The target was a DUF2268 domain-containing protein from Rhodobacterales. Its binding site combined an exposed strand edge with surrounding helices rich in aromatic side chains, and the binder was a 65-residue minibinder.

Target sequence: MEALVEALMQWIGDHSDLKVANLTPPEIVMMSPEELTREFYSDAPDLLPEDGVDDRVNALYAASDGQVGTIYLLAPEAVPDAKYYDDPMENPFFREVLLHELVHHVQWQTKLNESWACPREGEKQAYILGGRYLHAVGATDPLPNRMFWAHMYSLC

Starting binder: MDFNLKGVDLEELDAVEKEFVEFMDKFQAEVAPRFYGHFADDADILPPDLKARVEKILRTIEANQ

Predicted starting complex, target first:
């Protein structure tokens, strides 16, 4: 895990203007689909799906003022196509999900978020870099219309 | 814009964007006030009427790629 985070942080720095040097790494918590869903709805438990799973959520980044952020991450064996890898952490879909949240970690640790009209503005960069990563490693992008969603999710 | 707008009704896109922002403000305040996350391709979080309008725009974008 630590080596993968270092490699993805380096990749982010090499493919963006984000400043990744000397940042404290985030806490990473791997979760089942059910655990990740409960974490997502932790402030609104009455909205939790009846079957306990919201499969729309792949990862979460939680930031706190003056604190190192936390990545809540779908366990690699639960990510689509995991069964095609002897080590499911080699799955580019898992790595792209982790990279997306690492972009948020960099954005908050470098205080880039302080220039935004709302916190959603950082989603565009995270989705765009995620798409570039998938292309760079020769993987098919599982998010159809990524550029549309990068735009929509970043609207304030 | 980072995607092709050929054939897209721009007044409808503007209206949909405004409704999307209103929905996302409420959704984040009520469900996930402390999270920023990776979502799948997801019109599915949207109310049914807004979802249908977004999907129509996406069909136009896809048809003109």

The binder's first helix lay against target R120, M152 and Y153, and its second covered target F148 and W149. Between these helices, a short strand, binder residues 36 to 39, paired with the backbone of target N58, A59 and Y61. All structures and changes in binding were computed, and none was measured in the lab. Each mutant was built on and compared with the incumbent, the best design up to that point. Mutations always refer to the binder.

## Mutant 1: F35Y

F35Y, in the loop before the strand, was expected to leave binding unchanged and was not kept. The phenylalanine had rested among target E39, F40, L60, A62 and Y72. Tyrosine, with its added hydroxyl, gained a hydrogen bond to E39 but lost contact with F40, possibly an even trade.

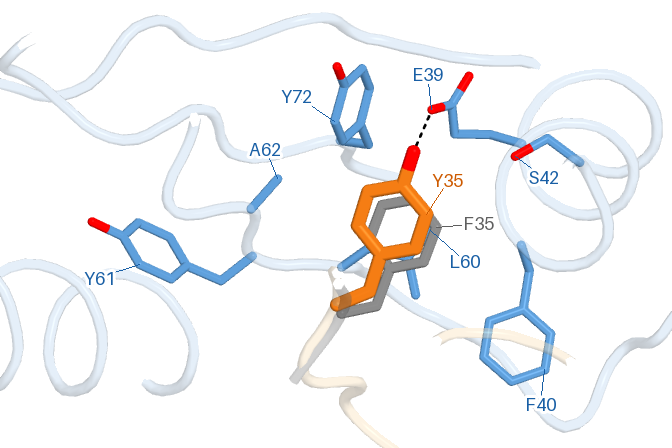
F35Y, with the old side chain in gray, the new one in orange, and target residues including E39, F40 and Y72 in blue. Dashes in these pictures mark polar contacts in a single prediction; the description keeps to bonds found in a majority of the models.

## Mutant 2: D41V

The predicted effect of D41V, in the loop after the strand, was neutral, so the incumbent stayed. Aspartate had touched target L143 and P144 and hydrogen-bonded to target W149. Valine instead met target Y127, L143 and Y153, and this nonpolar contact may have offset the lost bond.

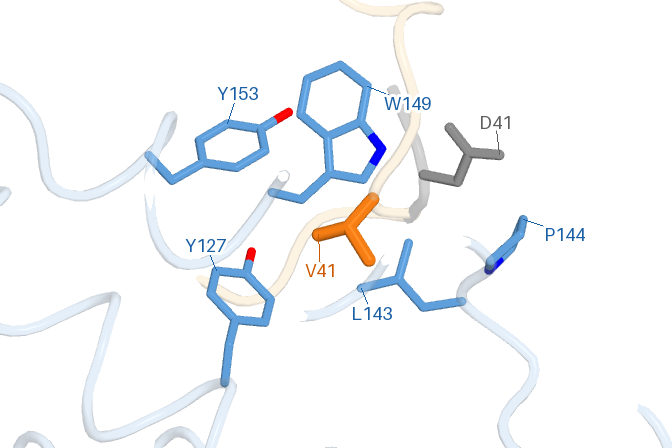
D41V beside target Y127, L143, W149 and Y153.

## Mutant 3: Y36E and E62R

Y36E in the strand and E62R in the second helix were together expected neither to help nor to hurt, and were dropped. Glutamate at position 36 lost target P119 and sat near the like charge of target E123, but preserved the backbone hydrogen bond to target Y61. Strand pairing uses main-chain atoms, which may explain the tolerance. Arginine at position 62 only grazed target N145, to which the glutamate had been hydrogen-bonded.

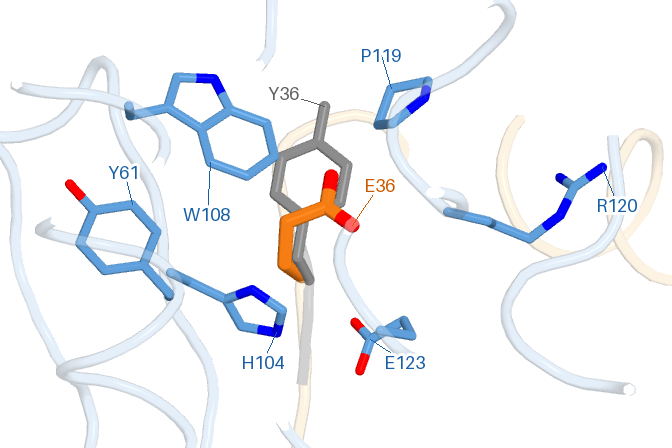
Y36E among target Y61, H104, W108, P119 and E123.

## Mutant 4: E17W

E17W, in the first helix, made no appreciable difference to predicted binding and was set aside. Glutamate had hydrogen-bonded to target H151 and touched target M152 and L155. Tryptophan lay against the same residues without the bond, so extra bulk apparently offered no net benefit here.

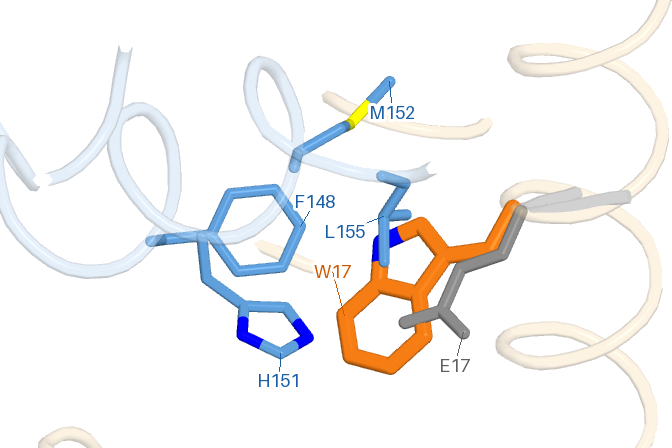
E17W next to target H151, M152 and L155.

## Mutant 5: E30F

With E30F, late in the first helix, the design was expected to bind about as well as the incumbent, which remained. Glutamate had scarcely reached target D43 and A44, whereas phenylalanine contacted target A44 and L47 and made a backbone hydrogen bond to A44. However, binder Q28 lost its hydrogen bond to target R120, and binder V31 and A32 also lost contacts, perhaps cancelling the gain.

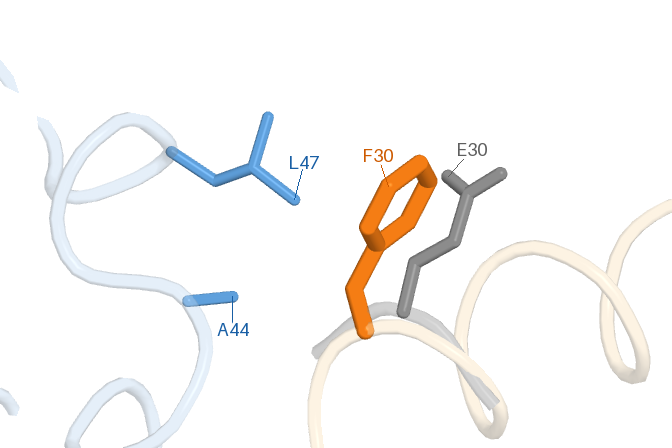
E30F with target A44 and L47.

## Mutant 6: F35Y and G37V

The mutant combining F35Y and G37V was expected to be a stronger binder and became the incumbent. Binder Y35 again hydrogen-bonded to target E39. In the strand, glycine had offered only a backbone hydrogen bond to target H100, and valine replaced this with side-chain contact to target F40, V57 and L60.

Because F35Y alone had been neutral, G37V was the likelier source of the gain. Valine branches close to the backbone and favors strand geometry, so it plausibly steadied the strand while filling a hydrophobic space that glycine left empty.

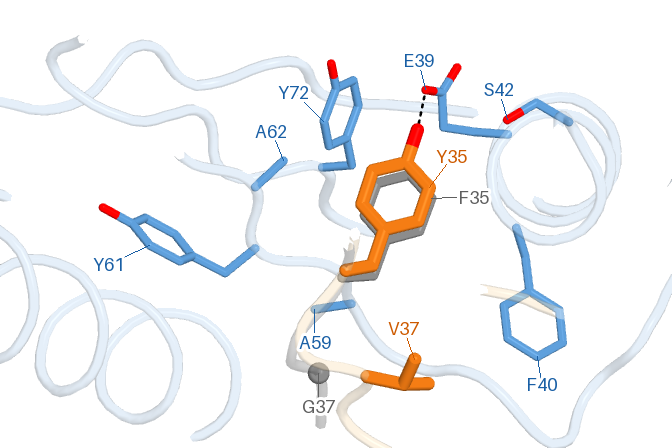
F35Y and G37V with target E39, F40, A59, Y61 and Y72.

## Mutant 7: E19L and Y35F

Pairing E19L with the reversion Y35F had a neutral predicted effect, and the incumbent kept its tyrosine. Position 19, in the first helix, had no lasting target contact with either side chain. Phenylalanine at position 35 gave up the hydrogen bond to target E39 and regained target F40. The hydroxyl thus seemed dispensable, supporting binder V37 as the reason for the previous gain.

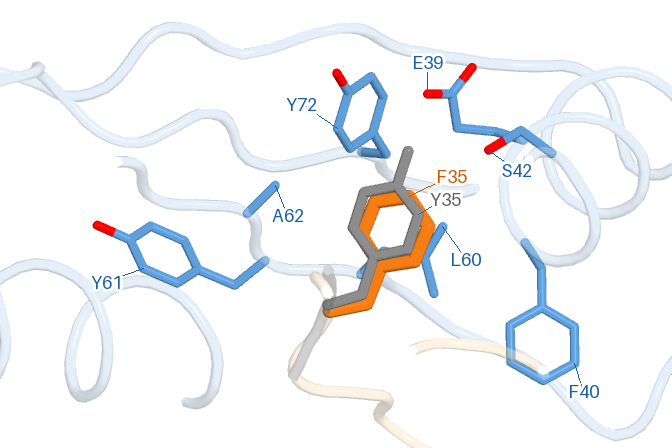
Y35F among target E39, F40, L60 and Y72.

## Mutant 8: D42P

D42P, in the loop after the strand, was expected to help and was carried forward with F35Y and G37V. In the incumbent, the aspartate had made no persistent contact. Proline nestled against target L143, W149 and Y153, with a backbone hydrogen bond to Y153. Its nonpolar ring suits aromatic surfaces, and its restricted backbone may also have held the loop in a useful shape.

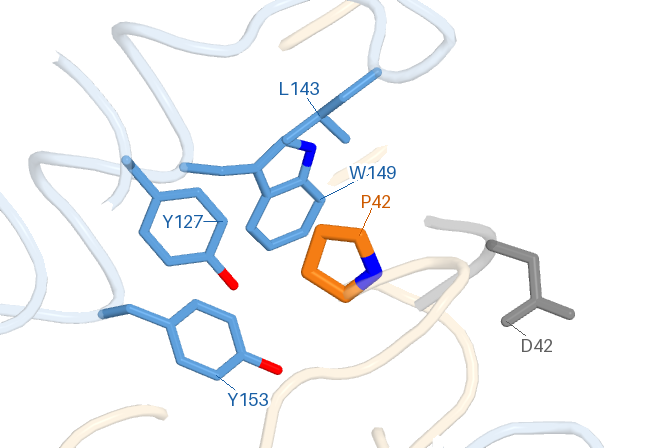
D42P near target L143, W149 and Y153, with the old binder overlaid on the new pose.

## Mutant 9: Y35S and A40H

Y35S and A40H, flanking the strand, gave what was expected to be a much weaker binder, and both were discarded. Serine lost the tyrosine's contacts with target E39, L60 and Y72 and only brushed target Y61 and A62. Histidine at position 40 retained alanine's backbone hydrogen bond to target R56. Loss of the aromatic ring at position 35 was the more apparent explanation, although neither mutation was tested alone.

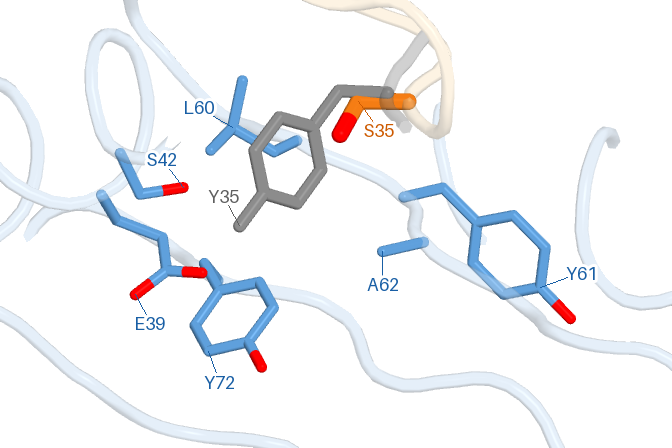
Y35S with target E39, L60, A62 and Y72.

## Mutant 10: E17A

Predicted binding held steady with E17A, which was not adopted. Alanine removed the hydrogen bond to target H151 and most of the contact with target M152 and L155. Since both enlarging and shortening this side chain had been neutral, position 17 probably contributed little despite lying at the interface.

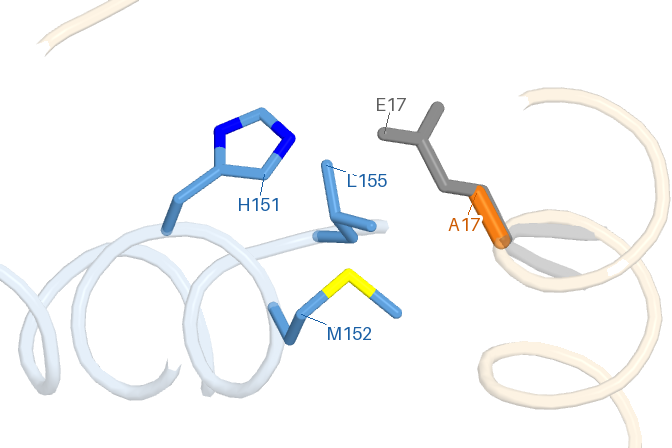
E17A facing target H151, M152 and L155.

## Mutant 11: M1R

The predicted effect of M1R, at the binder's amino terminus, was positive, making this mutant the new incumbent. Arginine lay against target H151 just as methionine had. Elsewhere, binder E17 and F20 gained contact with target H151 and W149, respectively, while binder E62 lost some with target N145. These small shifts did not clearly explain the improvement.

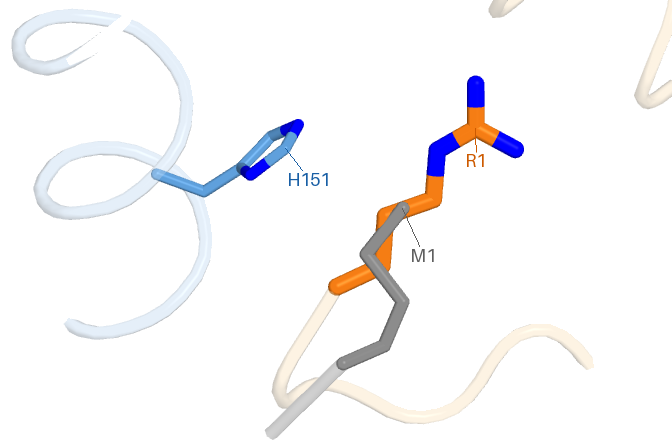
M1R beside target H151.

## Mutant 12: M24L and H38E

M24L in the first helix and H38E in the strand were expected to make little difference together, and neither was retained. Leucine preserved methionine's contacts with target R120 and Y153. Glutamate lost histidine's side-chain hydrogen bonds to target N58 and E96 and sat near the negative charges of target E96 and E101. Backbone pairing with target N58 and A59 survived, which may have mattered more.

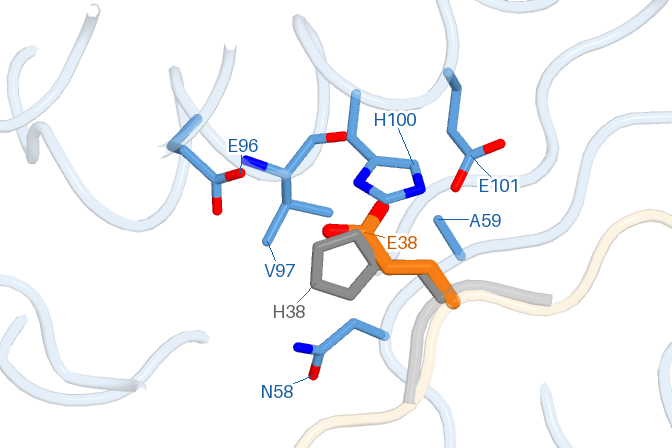
H38E among target N58, A59, E96, H100 and E101.

## Mutant 13: H38D

H38D was expected to match the incumbent and did not replace it. The short aspartate lost contact with target V97 and H100 and lay close to the like charge of target E101, yet its backbone still paired with target N58 and A59. Position 38 again appeared to work mainly through its main chain.

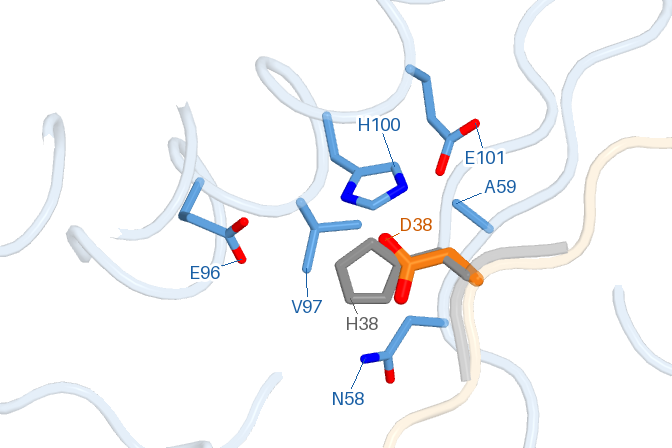
H38D with target N58, A59, V97, H100 and E101.

## Mutant 14: V37I

No real change in binding was predicted for V37I, so valine stayed. Isoleucine reached the same target residues, F40, V57 and L60. Both side chains are branched, hydrophobic and suited to strands, and the site seemed to accommodate the extra carbon without rewarding it.

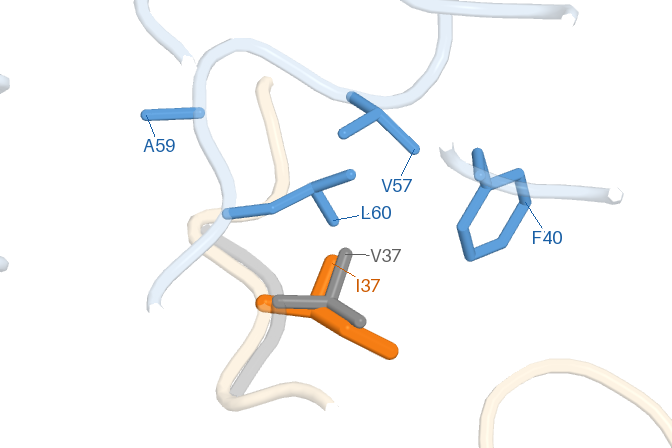
V37I against target F40, V57 and L60.

## Mutant 15: L46F and L58A

L46F, in the loop before the second helix, and L58A, within that helix, were together expected to hurt binding greatly and were rejected. Position 46 touched target W149 with either side chain. Binder L58 had spanned target N145, F148 and W149, whereas alanine lost W149 and was left with F148 and a backbone hydrogen bond to N145. Uncovering this aromatic patch was a plausible cause, but harm from the larger residue at position 46 could not be excluded.

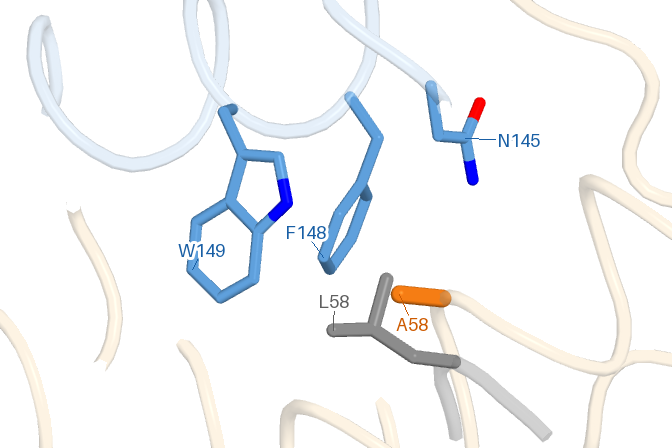
L58A opposite target N145, F148 and W149.

## Mutant 16: F27A and Y36L

For F27A in the first helix with Y36L in the strand, the predicted effect was neutral, and the incumbent stood. Alanine gave up contact with target F40. Leucine lost tyrosine's hydrogen bonds to target W108 and P119, but still touched both and maintained backbone pairing with target Y61. Neither of these binder rings appeared essential.

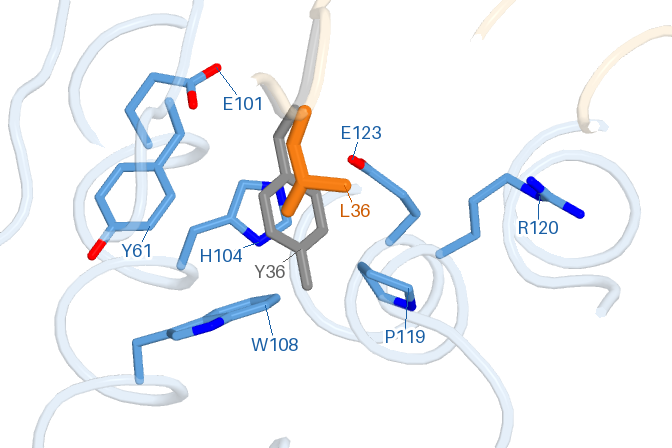
Y36L among target Y61, H104, W108 and P119.

## Mutant 17: E55Q

E55Q, in the second helix, was expected to have no notable effect and was not kept. Neither glutamate nor glutamine engaged the target consistently, so removing the charge presumably changed little at the interface.

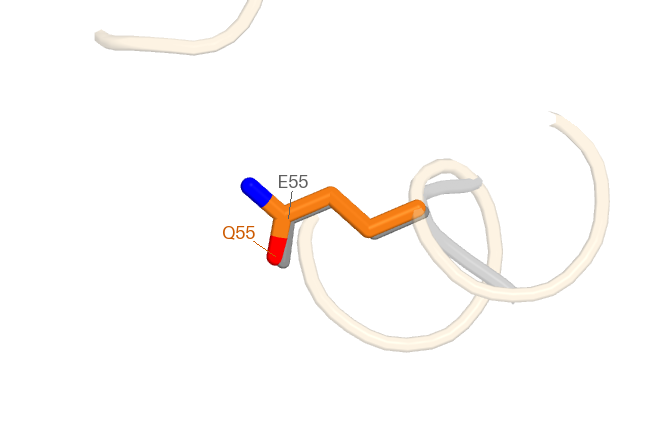
E55Q, with no target residue near enough to be drawn.

## What the predictions favored

The best design was mutant 11, which carried M1R, F35Y, G37V and D42P. It was expected to be a much stronger binder than the starting design, and its interface was modelled with confidence.

Final binder: RDFNLKGVDLEELDAVEKEFVEFMDKFQAEVAPRYYVHFADPADILPPDLKARVEKILRTIEANQ

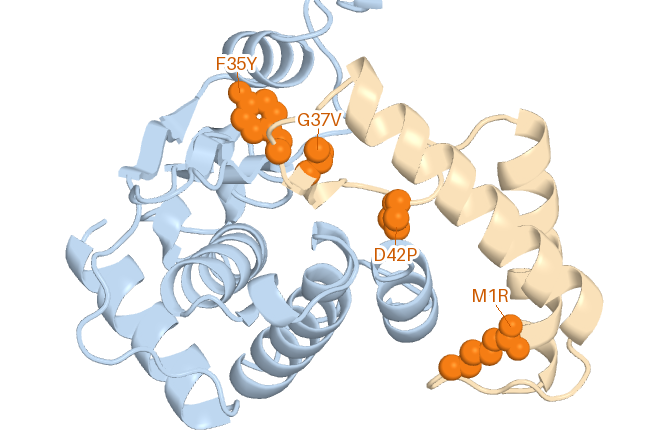
The final complex, with the target in pale blue, the binder in pale orange, and side chains that differ from the start as orange spheres.

The predictions favored a binder strand paired with the target's strand edge and supported by hydrophobic side chains. Binder position 37 did best with valine or isoleucine against target F40, V57 and L60, and position 42 with proline against target L143, W149 and Y153. Either phenylalanine or tyrosine served at binder position 35, while leucine at position 58 covered target F148 and W149. Arginine was preferred to methionine at position 1, for unclear reasons.

Binder positions 36 and 38 tolerated quite different side chains while their backbone pairing persisted, and adding aromatic bulk at positions 17 or 30 brought no predicted gain. The changes to avoid appeared to be small side chains at positions 35 and 58, with the caution that each of those large predicted losses came from a double mutant.